The surface this nanobody covers is a mostly helical, largely hydrophobic patch with charged residues around its rim. It belongs to a peptide maturation system acyl carrier-related protein from Paenibacillus. All structures and binding effects here are computed estimates, untested by experiment.

Target: MDLDQVREEINEIVFDVMGMDKNKLKDENYFYEDLLGEAMQFSPRDLLVLFVHIEERLQIQIPEADILNGCFNSLDRIHSTVCRIIQEKRIKELV

Starting nanobody: QVQLAETGGGLVQPGGARTLSCAASESYSSFLVMGWYRQAPGKPRELVAEIFFQVRITYGDSLKGRFTISRDNAANTVNLQMNNLAPEDTALYYCNALARENGKFKDYWGQGTQVTVSS

Structure prediction before any mutation:
Amino acid sequence: MDLDQVREEINEIVFDVMGMDKNKLKDENYFYEDLLGEAMQFSPRDLLVLFVHIEERLQIQIPEADILNGCFNSLDRIHSTVCRIIQEKRIKELV
Amino acid sequence: QVQLAETGGGLVQPGGARTLSCAASESYSSFLVMGWYRQAPGKPRELVAEIFFQVRITYGDSLKGRFTISRDNAANTVNLQMNNLAPEDTALYYCNALARENGKFKDYWGQGTQVTVSS
């Protein structure tokens, strides 16, 4: 999965799970917004649901250290973390 | 079988402080969201605070600044520090944990601990 596909897949997960407007998800002004803030209005429970679906659909494990360092602060942070994990997985598969 | 046990309730003077603590009977790494709710007589149960892992927190309306939630994963506890208490804070306070079991999310609730602020 290339990096452009990662953002698109995360947006599909957010749409499928949270019902958030796909046009909003493509808007760069929302990409950096705090997920718990007024623009995005996620809850801690929504973050749990999103976390579980990302791991299941992308077949990755997000390290706790990344979560504690702000992975779930914004869509931007989720995207950068997931891209790093996928790239690391690709390197290990080049055995 | 998971049980949540609240401690720290009781009678407190207006302007006073209290720390509520909630311990789970088992060490469950699957408790990714924990929180506190409260219910005053004749009112619906309402959110006080919720925390995802130890880092993503939401407070009920007008409680931020007075109330602070924190979580100690090593001790498997969640704490609620309540400051500047007023009679309207009188309620039964419930601990809640959301866990994933068998592919589904399940809520666990404590029995509640009473906080009474004298008028």

Numbering is sequential along each chain, with no antibody scheme. Each step edits the parent, meaning the best design so far.

Step 1 is F53I in CDR2, where the phenylalanine rests against target E64, I67 and L68. Once it is introduced, the nanobody becomes a weaker binder in the prediction. No reliable pose emerges, but isoleucine probably covers less of this surface than a ring does.

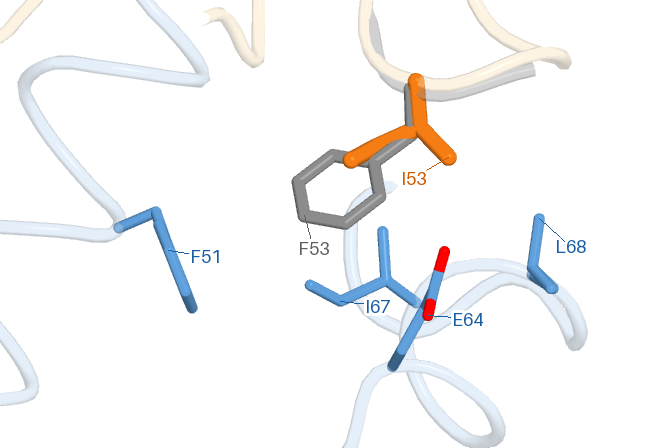
F53I near target F51, E64, I67 and L68, with the old side chain gray, the new one orange and target residues blue. Throughout, dashed lines are the polar contacts of just the one model drawn; a bond that most other predictions lack is treated as absent in the text.

Step 2, F52H/F53W, changes that ring and its neighbor, binder F52, which lies among target P44, L47, L48, I67 and F72. Following these edits, the target is predicted to be bound far worse than by the parent. The pose is uncertain. Histidine may be too polar here, or tryptophan too bulky.

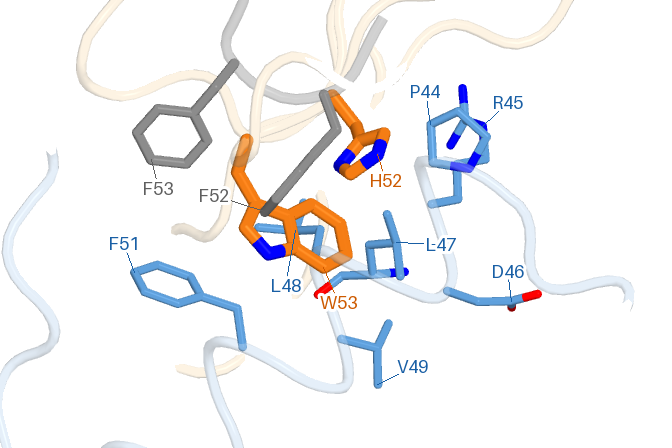
F52H/F53W laid onto the parent's pose, near target P44, L47, L48 and F51.

Step 3, F52A/R100L, pairs the same hydrophobic site with CDR3's R100, which touches target V52 and forms a salt bridge with target E56. The nanobody is now expected to bind much less readily. There is no dependable pose, though alanine would plausibly leave a cavity and leucine cannot keep the bridge.

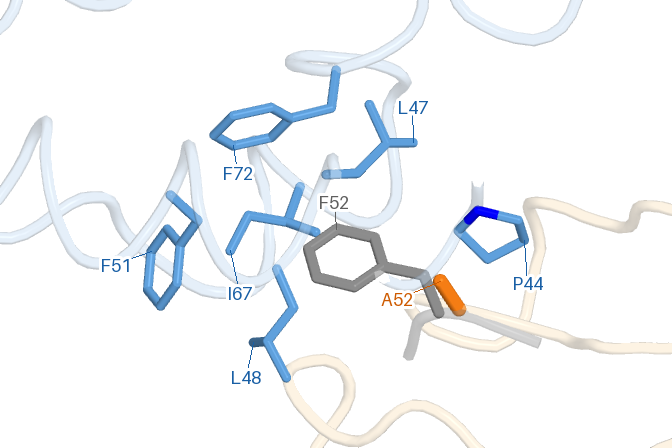
F52A beside target P44, L47, L48, F51, I67 and F72.

Step 4 is S30R, at a CDR1 serine with no steady target contact. Predicted affinity improves, and the edit is carried forward. The arginine makes no steady contact either, so the contacts don't explain the gain.

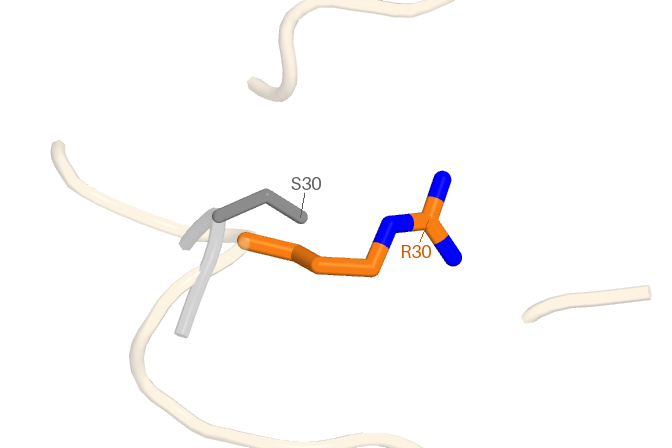
S30R, with no target residue close enough to draw.

Step 5 is E50Q/V55M. Binder E50 sits against target P44 and forms a salt bridge with target R45, while binder V55 touches target L68. With both edits in, the nanobody becomes a far weaker binder in the model and has no convincing pose. Neutralizing the partner of R45 is a likely cost, although methionine could contribute.

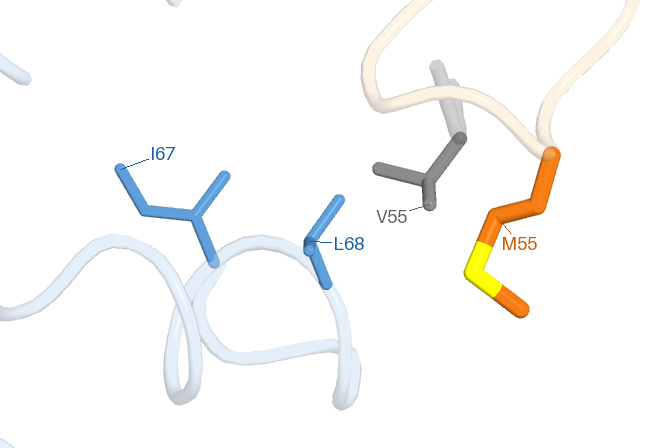
V55M beside target I67 and L68.

Step 6, F53R/V55L, replaces the binder residues lying against the target's E64, I67 and L68. Modeled binding falls far below the parent's, and the pose is unresolved. Arginine might seem a match for E64, but it also brings charge to a hydrophobic spot. The leucine's share is unknown.

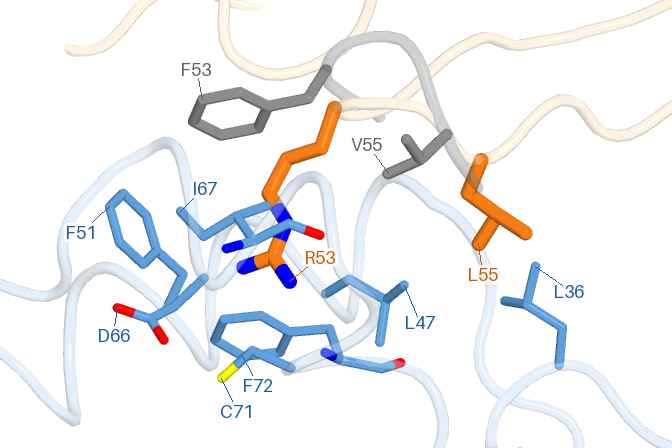
F53R/V55L laid onto the parent's pose, near target L47, F51, I67 and F72.

Step 7 is R56T/L98Q. Binder R56 forms a salt bridge with target D34, touches L36 and L47, and hydrogen-bonds to N73 and the F72 backbone. Binder L98 lies against target R45 and L48. The pair is predicted to bind much less readily, with no trustworthy pose. Both replacements may give up useful nonpolar contact.

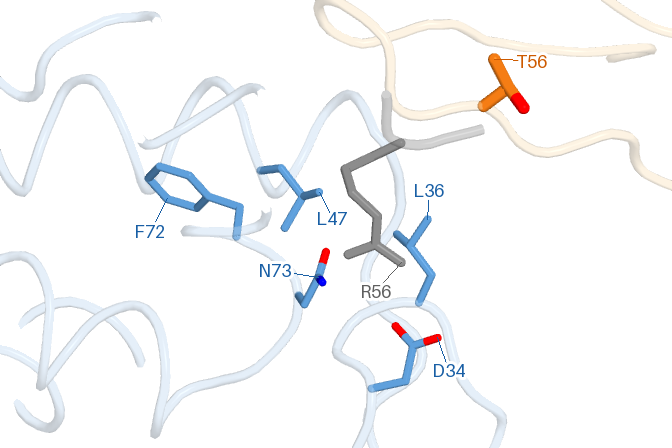
R56T laid onto the parent's pose, near target D34, L36, L47, F72 and N73.

Step 8 is Q54F/I57K in CDR2, where Q54 only grazes target L68 and I57 brushes target L36 and P44. Computed affinity is sharply reduced. The new ring reaches target L47, L48 and I67, while the lysine finds no steady partner. The pose shifts, bringing binder V55 and Y59 onto target L36 but pulling binder V33 off target P44, R45 and L48. The added contacts apparently don't repay that displacement.

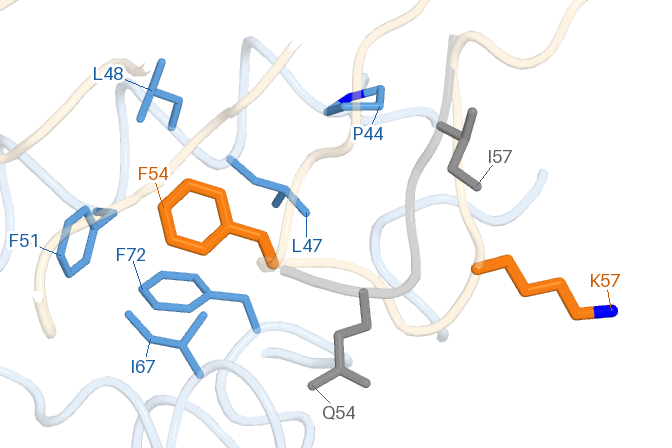
Q54F/I57K with the parent laid onto the new pose, near target P44, L47, L48 and I67.

Step 9, R56I/R100W, replaces the arginines that form salt bridges with target D34 and E56. The nanobody becomes a tighter binder in the prediction, and this is the new parent. Both bridges go: I56 nestles against target L36, P44 and L47, and W100 covers target V52.

CDR1 also rearranges. Binder R30 now forms a salt bridge with target E55 and a hydrogen bond to the target's I62 backbone. Binder F31 meets target L48, while binder L32 leaves target L48 and F51. Hydrophobic coverage and the CDR1 contacts probably outweigh the lost bridges, though neither edit can be credited alone.

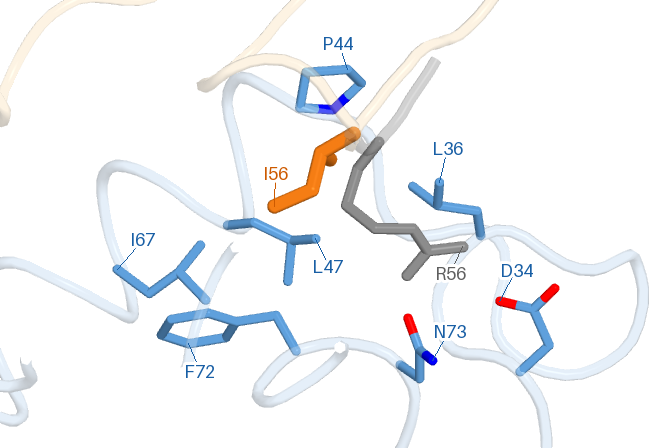
R56I among target D34, L36, P44, L47, F72 and N73.

Step 10 is F52I/T58S. Binder F52 now touches target L47, L48 and F51, and binder T58 touches target P44. The target is expected to be bound far worse than by the parent, and no pose is credible. Both side chains shrink, so even these conservative edits may loosen the fit.

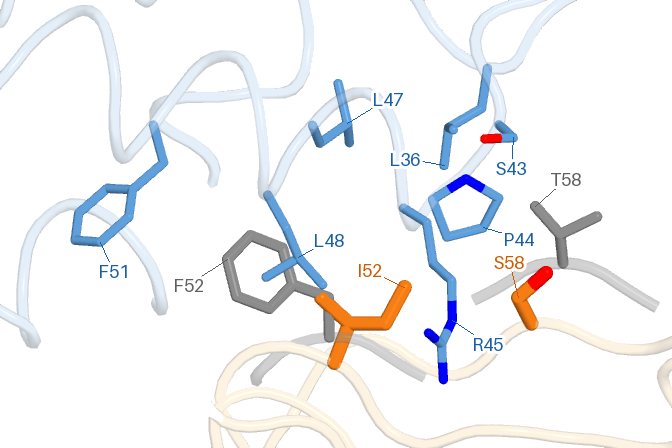
F52I/T58S near target P44, L47, L48 and F51.

Step 11 is Y28R/I56H. Binder Y28 has no steady contact, while binder I56 sits on target L36, P44 and L47. The variant is predicted to bind less readily. R28 stays unengaged, and H56 trades target P44 for F72 and N73. Binder L32 returns to the interface, but binder R30 loses its salt bridge and backbone hydrogen bond, which may explain the drop.

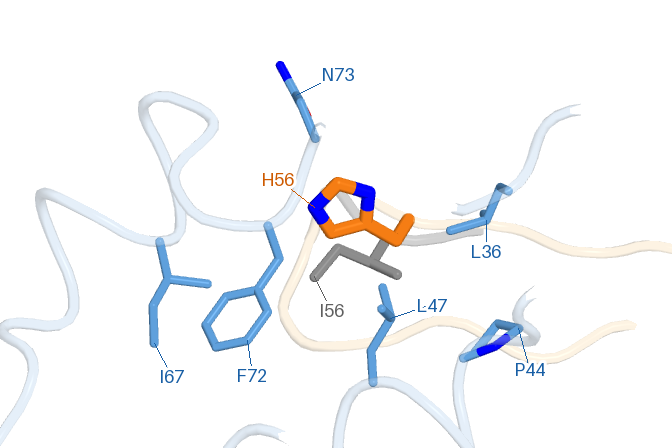
I56H near target L36, P44, L47, F72 and N73.

Step 12, E50Y/W100H, replaces the binder's glutamate at target R45 and its tryptophan on target V52. Predicted affinity falls steeply, and the pose is doubtful. As in step 5, losing the acid is a likely cause, but it again comes with another edit.

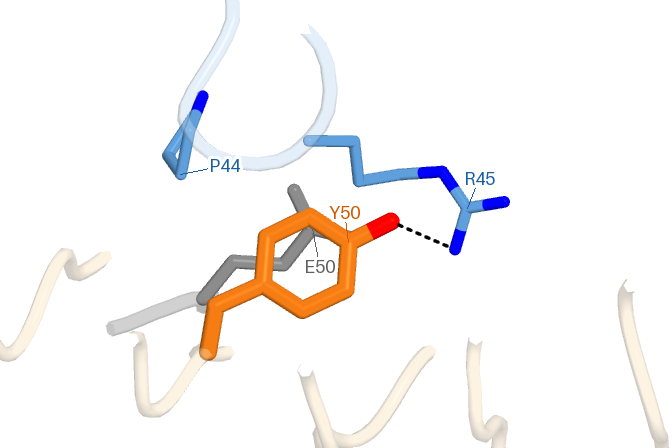
E50Y beside target P44 and R45.

Step 13 is F31Y/N102G. Binder F31 lies against target L48, F51 and V52, while CDR3's N102 has no steady contact. Once these are introduced, the modeled binding is tighter, and both are carried forward. Y31 gives up L48, keeps F51 and V52, and hydrogen-bonds to target E55. A ring with a polar tip should suit this border between hydrophobic and acidic surface. G102 makes no steady contact but could affect the loop's shape.

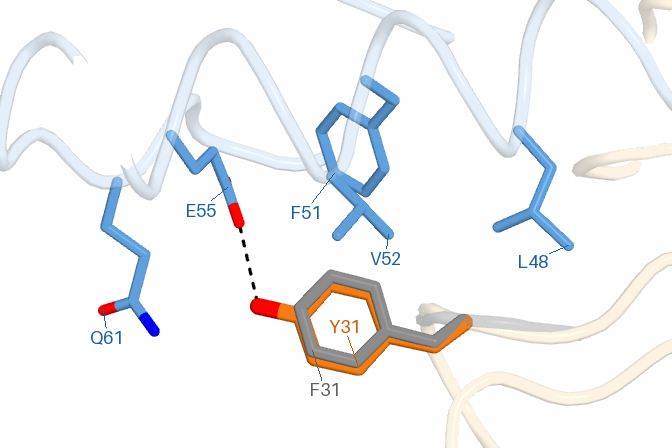
F31Y near target L48, F51, V52 and E55.

Step 14 is I57T/W100Y, at binder residues that skim target L36 and P44 and cover target V52, respectively. The target is predicted to be bound about as well as by the parent, which stays. T57 remains peripheral, and Y100 keeps V52 while adding a hydrogen bond to target E56. That bond may merely replace one to water.

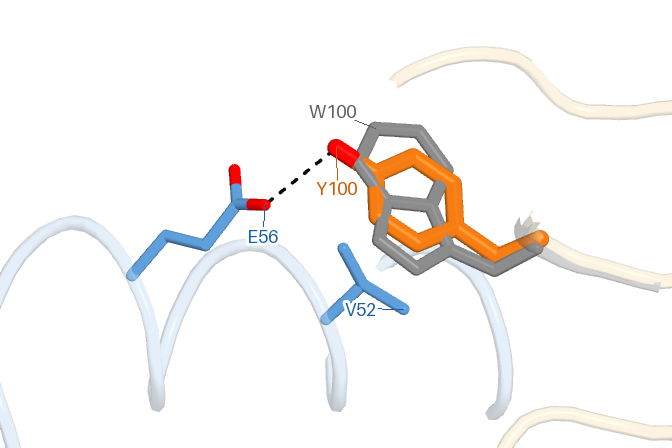
W100Y beside target V52 and E56.

Step 15 is F53S/I56E. Binder F53 now rests on target F51, E64 and I67, and binder I56 on target L36, P44 and L47. The variant is expected to bind far less readily. S53 makes only a hydrogen bond to the target's I67 backbone, E56 of the binder lies against target L36, L47 and F72, and binder V55 loses target L68. Removing a ring and placing an acid among hydrophobic residues probably both hurt.

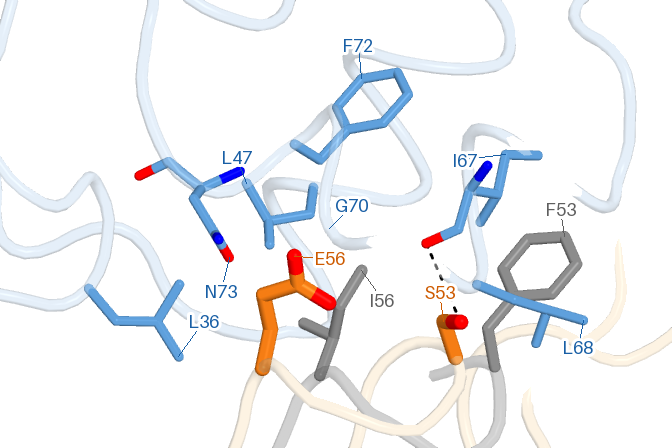
F53S/I56E near target L36, L47, I67, L68 and F72.

Step 16 is R30K/F52R. Binder R30 touches target F51 and bonds to E55 and the I62 backbone, while binder F52 sits among target P44, L47, L48 and F51. Computed affinity is greatly reduced, with no reliable pose. Burying a charge at 52 is the likelier problem, though lysine may not reproduce arginine's bonding at 30.

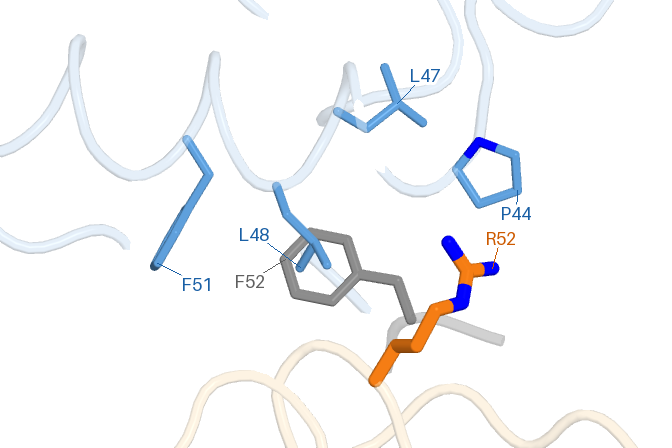
F52R among target P44, L47, L48 and F51.

The best design is the one from step 13, carrying S30R/F31Y/R56I/R100W/N102G. It has a confidently modeled interface and is predicted to bind far better than the start.

Final nanobody: QVQLAETGGGLVQPGGARTLSCAASESYSRYLVMGWYRQAPGKPRELVAEIFFQVIITYGDSLKGRFTISRDNAANTVNLQMNNLAPEDTALYYCNALAWEGGKFKDYWGQGTQVTVSS

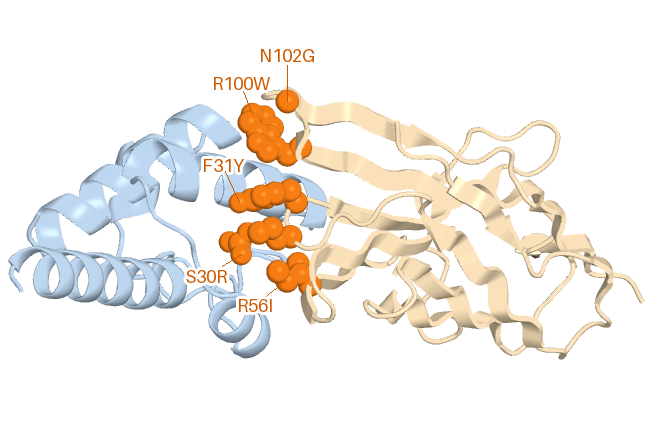
The final complex, with the target pale blue, the binder pale orange and side chains that differ from the start as orange spheres.

For this target, the predictions favor hydrophobic coverage of P44, L47, L48, F51, V52 and I67. On the binder, that means phenylalanines at 52 and 53, supported by V33, V55, L98 and F105, with isoleucine at 56 and tryptophan or tyrosine at 100. Polar groups fit at the rim: binder E50, N96 and D107 around target R45, and binder R30 and Y31 at target E55.

The predictions argue against shrinking or charging binder 52 and 53, removing the acid at 50, placing an acid at 56, or adding bulk that shifts the pose. Most of this evidence comes from paired edits, so the advice for any single position is an inference.